# Side-chain preferences of a minibinder against a DUF5329 domain-containing protein

A tyrosine projecting from a helix is the landmark of this site on the target, a DUF5329 domain-containing protein from Alteromonadales. Near it lie several charged residues and a loop bearing a leucine and an isoleucine. The binder is a 63-residue minibinder. Structures and outcomes are computed rather than measured, with each mutation judged by how its predicted interface scores.

Target sequence: MKHRLWILVSALFALSPLAYGSEIDKETKQEIQHLLDYVGESGCKYERNGDFHQGEEAVEHIQKKYDYFVDDIETTEDFIAKSATQSLISKKKYMIHCPQQDAVPSGDWLLEELDRYREQQSSQTQ

Starting binder: QEERERKLREFMRKVEEEIRSRGLESFRSITLFFLAIKDEFLNYGSEEQFYKFKEKMIEEFVQ

Backbone model:
Amino acid sequence: MKHRLWILVSALFALSPLAYGSEIDKETKQEIQHLLDYVGESGCKYERNGDFHQGEEAVEHIQKKYDYFVDDIETTEDFIAKSATQSLISKKKYMIHCPQQDAVPSGDWLLEELDRYREQQSSQTQ
Amino acid sequence: QEERERKLREFMRKVEEEIRSRGLESFRSITLFFLAIKDEFLNYGSEEQFYKFKEKMIEEFVQ
């Protein structure tokens, strides 16, 4: 009887921590959070399949795709490619529309911001 | 309307094939997948059709 109770407790505990944290390191989590903040605060519109989104609505959709792909994401570049670049089924590229600028593919826009963020972090740690 | 319905049927076929190719077999994985594609579905179908389709895929694929 004690043996069965112990096994059930151990199994529940072991499943939760492993699924949560071991695949994405701290630096990558910080980069992803920065990009989500950038999308939400940019004042640019995220075009998906002909519809426009911005602010928390744009971030919320990206997070839904991130949750779906989380096991396939090891790097920030994986996050961008899987969660924020194109529609899952149609493969149509998302486009970013900023005031007074030509529209650009969202993947390129986020990779450019990632590069800028990494340069800033390198300067701060020196 | 007829073009929209044809596009909806093609989209639903692609969704079902994606479920098979990724081996989605749990309530959680299919629910997350449907949340990720809801905006695409609504280009062709209604919210009522979306939930009916999700329910059908759960019945078909959840082990």

Initially, the binder's first helix meets target Leu88 and Ile89 and extends Arg22 toward target Tyr68. Its second helix spans both features and carries two acidic contacts, Asp39 and Glu40. Each variant is made from, and compared with, the best design so far, called the parent. All mutations are in the binder.

## 1. Arg22Glu/Phe33Leu

Arg22Glu/Phe33Leu is predicted to diminish binding severely. In the parent, Arg22 hydrogen-bonds to target Tyr68, rests against Tyr68 and Phe69, and forms a salt bridge with Asp72. Binder Phe33, on the second helix, contacts target Tyr68, Leu88 and Ile89. The variant cannot be placed reliably. Repulsion from Asp72 and a smaller hydrophobic side chain are both plausible causes.

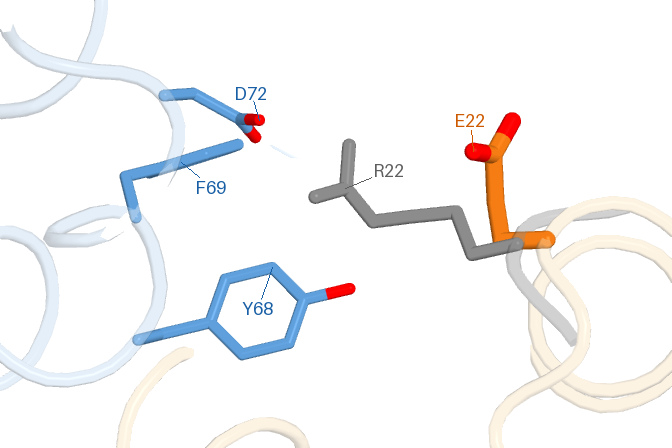
Arg22Glu overlaid on the parent's pose, with the old side chain gray, the new one orange, and target Tyr68, Phe69 and Asp72 blue. Each close-up shows one of several predicted models, with close polar atoms joined by dashes; the description keeps to bonds found in a majority of the models.

## 2. Glu18Gln/Leu32Val

Glu18Gln/Leu32Val is a far poorer predicted binder. The parent's Glu18, on the first helix, lies against target Leu88 and Ile89, while its Leu32, on the second, meets target Tyr68. No dependable binding mode emerges after mutation. Valine may be too short to reach the ring, but the loss of charge at position 18 could also matter.

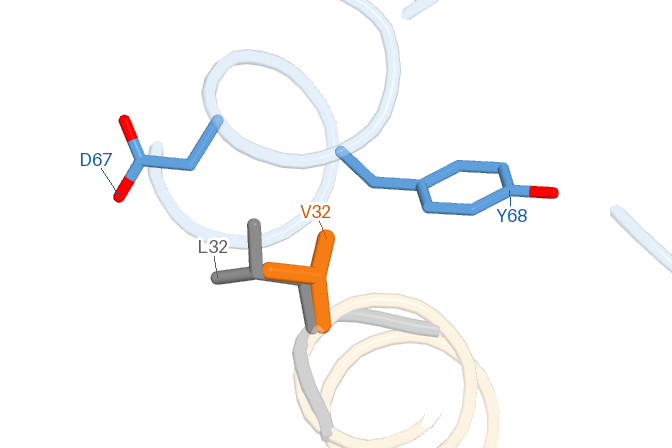
Leu32Val superimposed on the parent's pose, beside target Asp67 and Tyr68.

## 3. Ser21Leu/Asn43Lys

Predicted affinity decreases with Ser21Leu/Asn43Lys. Position 21, on the first helix, makes no persistent target contact with either side chain. On the second helix, Asn43 only grazes target Asn49 and Asp51, whereas lysine hydrogen-bonds to the Asn49 backbone and forms a salt bridge with Asp51. Meanwhile, binder Leu24 loses its contact with target Tyr68, which may outweigh the new polar interactions.

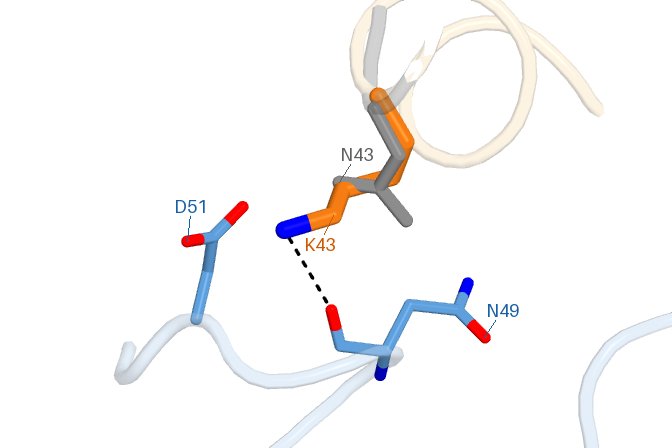
Asn43Lys with target Asn49 and Asp51.

## 4. Val15Ile/Leu24Met

Val15Ile/Leu24Met is inferior by the score. Position 15, on the first helix, still meets target Ile89, and position 24, in the loop after that helix, still meets target Tyr68. Isoleucine adds bulk and methionine adds flexibility, but the unchanged contacts do not explain the decline.

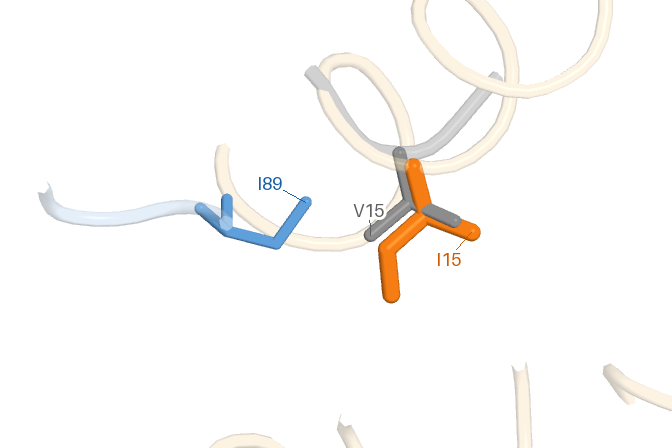
Val15Ile next to target Ile89.

## 5. Leu35Val

Leu35Val is predicted to be harmful. Leucine at this second-helix position scarcely reaches target Lys64, while valine settles against it, so lost contact is not the evident cause. One possibility is that valine, which branches close to the backbone, is less suited to a helix.

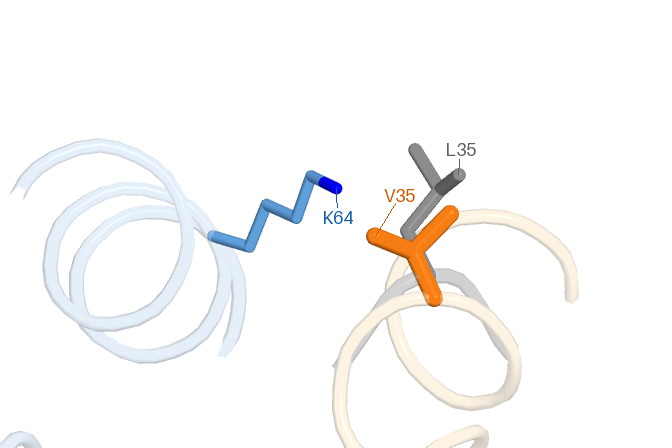
Leu35Val beside target Lys64.

## 6. Leu35Trp

Leu35Trp gives a poorer predicted binder. Despite its size, tryptophan only brushes target Lys64, as leucine does. The large ring apparently finds no useful surface to cover, although the contacts leave the penalty itself unexplained.

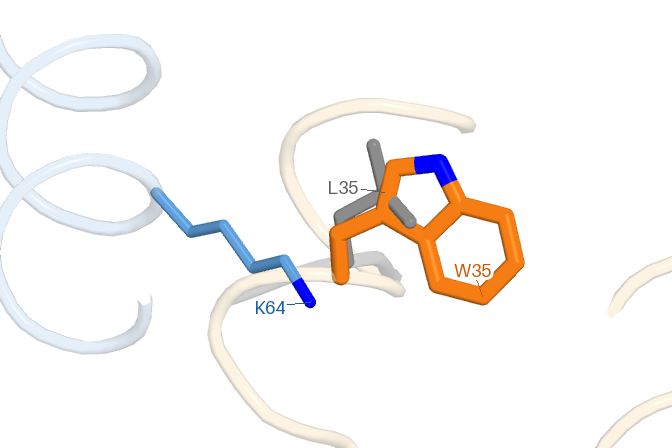
Leu35Trp beside target Lys64.

## 7. Leu24Val

Leu24Val is predicted to diminish binding. The loop leucine rests on target Tyr68, but the shorter valine hardly reaches it, and binder Ala36 also loses contact with that residue. Leucine's length may therefore help seat the tyrosine against both the loop and the second helix.

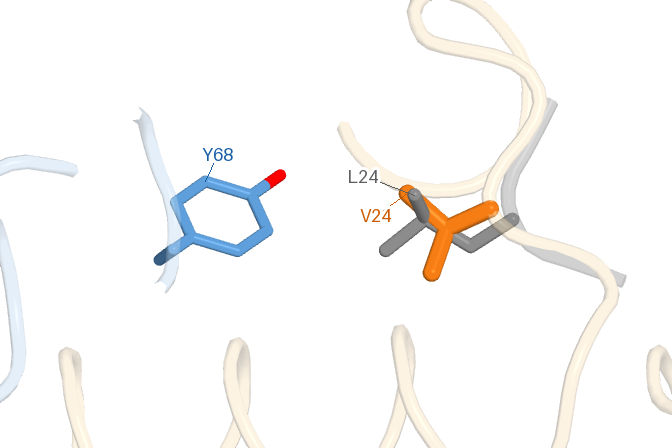
Leu24Val with target Tyr68.

## 8. Glu18Phe

With Glu18Phe, predicted affinity decreases. Phenylalanine lies against target Leu88 and Ile89 just as glutamate does, seemingly a good hydrophobic match. However, binder Arg22, one turn away, loses its hydrogen bond to target Tyr68 and its packing against Tyr68 and Phe69. The cost may come from disturbing this neighbour.

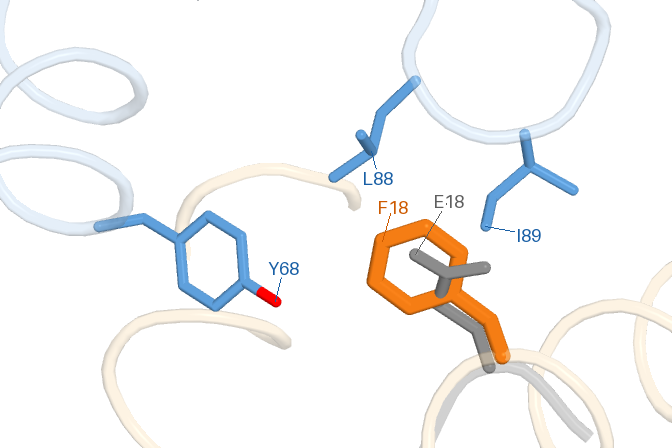
Glu18Phe among target Tyr68, Leu88 and Ile89.

## 9. Glu40Lys

Glu40Lys is far inferior by the score. The parent's glutamate nestles against target Ser87 and Ile89 and hydrogen-bonds to the backbone of Leu88, Ile89 and Ser90, as well as to the Ser90 side chain. A carboxylate can accept hydrogen bonds from successive backbone amides, whereas lysine's charged amine can only donate. That difference probably explains why the variant has no reliable placement.

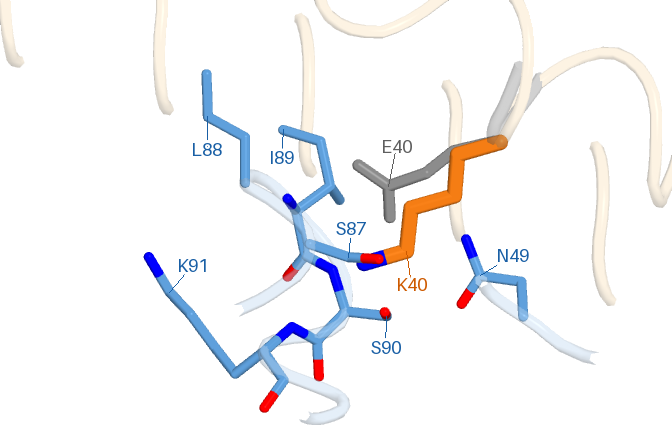
Glu40Lys overlaid on the parent's pose, with target Asn49 and the stretch from Ser87 to Lys91.

## 10. Asp39Glu

Asp39Glu is predicted to boost binding. Both acids form a salt bridge with target Arg48, on a strand, and lie against target His61, on a helix. Since the partners are unchanged, the gain may reflect geometry, with the extra methylene letting the carboxylate reach the arginine more comfortably. This variant becomes the parent.

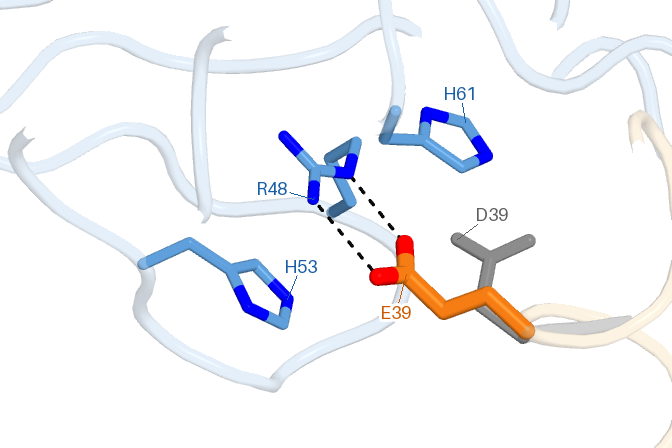
Asp39Glu with target Arg48, His53 and His61.

## 11. Glu39Arg

Predicted affinity decreases sharply with Glu39Arg. The mutation removes the acid that pairs with target Arg48 and contacts His61, and the modelled complex becomes too uncertain to assign new contacts. Bringing a positive charge toward Arg48 is the likely problem.

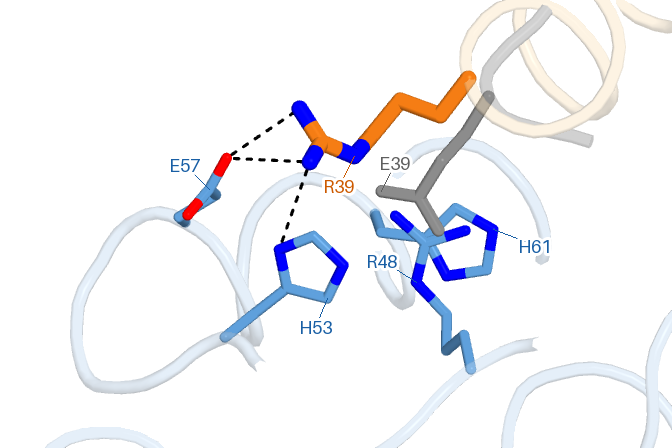
Glu39Arg with target Arg48, His53, Glu57 and His61.

## 12. Glu39Thr

Glu39Thr is predicted to be very harmful. Short and neutral, threonine cannot reproduce glutamate's salt bridge with target Arg48, and no trustworthy arrangement of the two chains results. This suggests that avoiding repulsion is insufficient and that the acid itself matters, though threonine's low helix propensity may contribute.

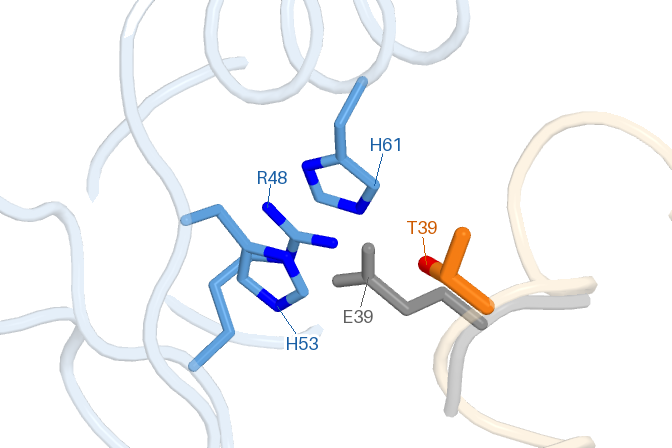
Glu39Thr near target Arg48, His53 and His61.

## 13. Val15Ile/Ala36Glu

Val15Ile/Ala36Glu yields a much poorer predicted binder. In the parent, Val15 touches target Ile89, and Ala36, on the second helix, sits against target Lys65 and Tyr68. The variant's position on the target is unresolved. Glutamate may not fit a space occupied by a methyl group, even with a lysine nearby, but Val15Ile is never tested alone and may share responsibility.

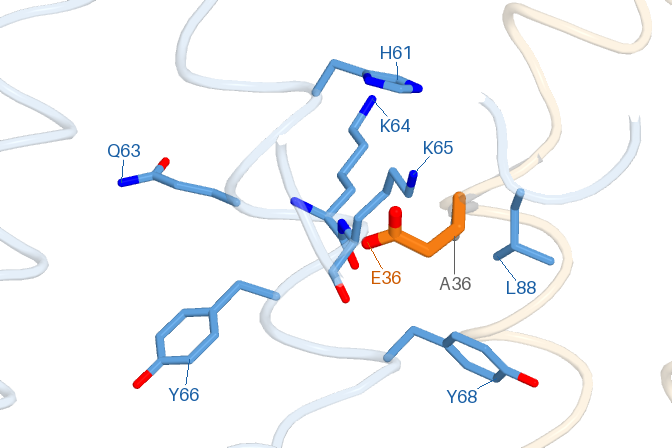
Ala36Glu superimposed on the parent's pose, among target residues including His61, Lys64, Lys65, Tyr68 and Leu88.

## 14. Leu32Ile/Leu35Asn

Leu32Ile/Leu35Asn is superior by the score. Isoleucine keeps leucine's contact with target Tyr68 and adds one with Asp67, while asparagine, like the leucine it replaces, only skims target Lys64. Elsewhere, binder Glu18 gains a hydrogen bond to Tyr68. A closer fit around the tyrosine could account for the gain, as could a polar residue at the interface's edge, so neither mutation can be credited alone. Both join Glu39 in the new parent.

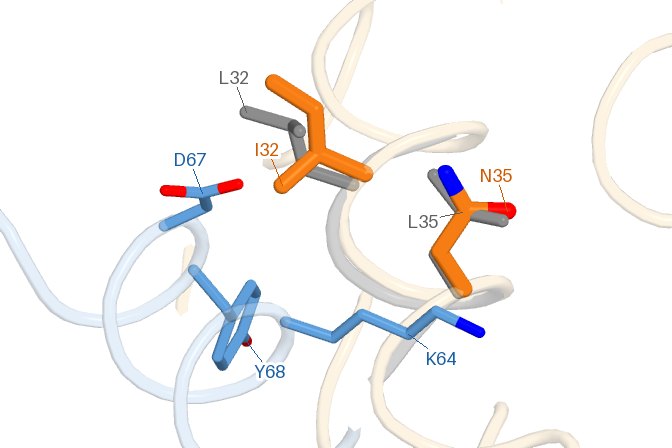
Leu32Ile/Leu35Asn with target Lys64, Asp67 and Tyr68.

## 15. Glu39Arg

In the updated parent, Glu39Arg is predicted to diminish binding greatly. This time the contacts can be read: arginine hydrogen-bonds to target His53, lies against Glu57 and His61, and forms a salt bridge with Glu57. Yet it also places positive charge close to target Arg48, glutamate's former partner. The added interactions apparently cannot compensate for turning that attraction into repulsion.

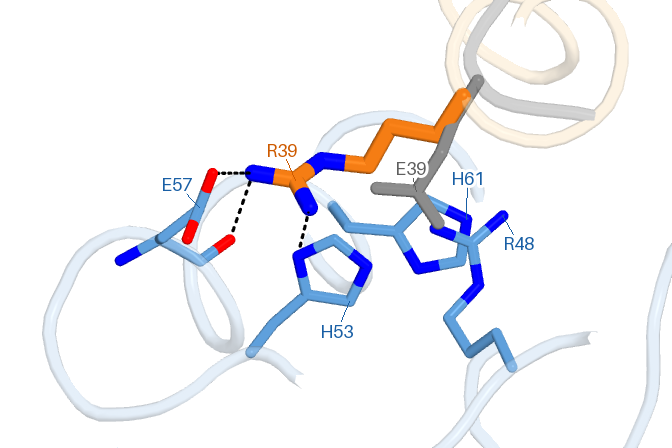
Glu39Arg among target Arg48, His53, Glu57 and His61.

## 16. Val15Phe/Phe33Trp

Val15Phe/Phe33Trp is far inferior to the parent by the score. Binder Val15 and Phe33 both face the target's hydrophobic loop, and Phe33 also meets target Tyr68. With both enlarged, no convincing complex is obtained. Overcrowding is a reasonable inference, though either mutation could be the cause.

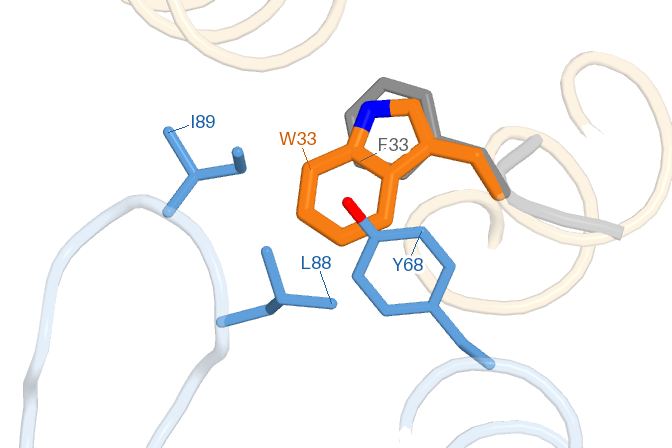
Phe33Trp overlaid on the parent's pose, with target Tyr68, Leu88 and Ile89.

## 17. Asn43Ile

Predicted affinity increases with Asn43Ile. Asparagine makes only glancing contact with target Asn49 and Asp51, whereas isoleucine packs against Asn49. Even a polar residue offers surface for a nonpolar side chain to cover, and that may suit this position better than the polar bonds of the earlier lysine, although Ser21Leu confounds that comparison. The mutation is retained.

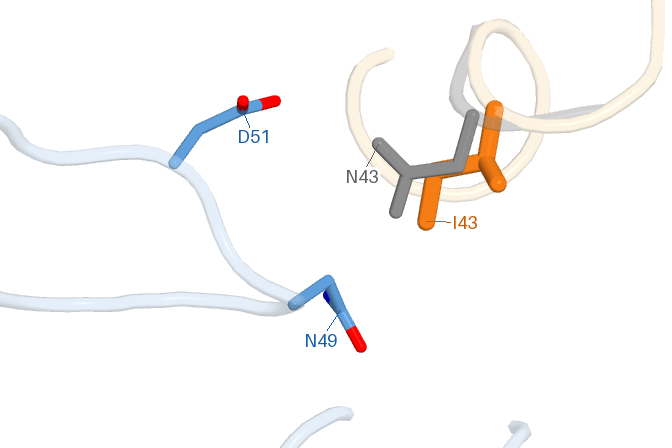
Asn43Ile beside target Asn49 and Asp51.

## What the predictions favor

The best design overall is variant 17, which carries Leu32Ile/Leu35Asn/Asp39Glu/Asn43Ile and is a far better predicted binder than the starting sequence.

Final binder: QEERERKLREFMRKVEEEIRSRGLESFRSITIFFNAIKEEFLIYGSEEQFYKFKEKMIEEFVQ

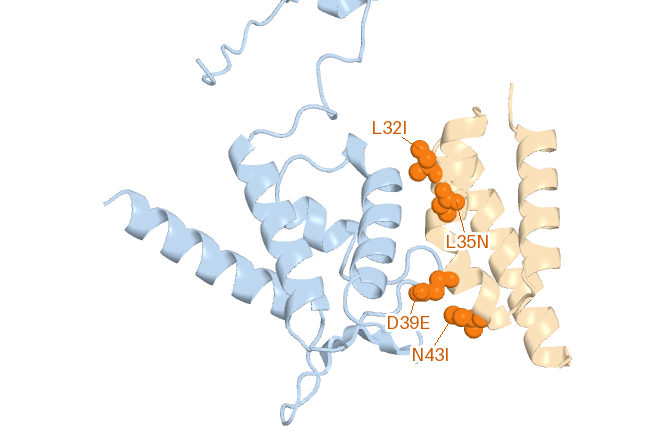
The whole final complex, with the target pale blue, the binder pale orange, and side chains that differ from the start shown as orange spheres.

The predictions favor surrounding target Tyr68 with both nonpolar and hydrogen-bonding groups. In the final model, binder Leu24, Ile32 and Phe33 pack against it, Glu18 and Arg22 hydrogen-bond to it, and Arg22 also pairs with target Asp72. The target's Leu88 and Ile89 patch is covered by binder Phe11, Lys14, Val15, Phe33 and Ile37, while the binder's small Ala36 fits against target Lys65.

Single mutations give the clearest support to two acids on the binder's second helix. Glu40 holds the backbone of the target loop, and position 39 pairs with target Arg48, with glutamate preferred over aspartate. At the periphery, isoleucine is favored at binder position 43, and asparagine is accommodated at 35 alongside Ile32.

The predictions disfavor positive charge at binder positions 39 and 40, threonine at 39, a shorter side chain at 24, phenylalanine at 18, and valine or tryptophan at 35. Added bulk at 15, 33 or 36 and charge reversal at 22 also appear risky, although that evidence comes only from paired mutations.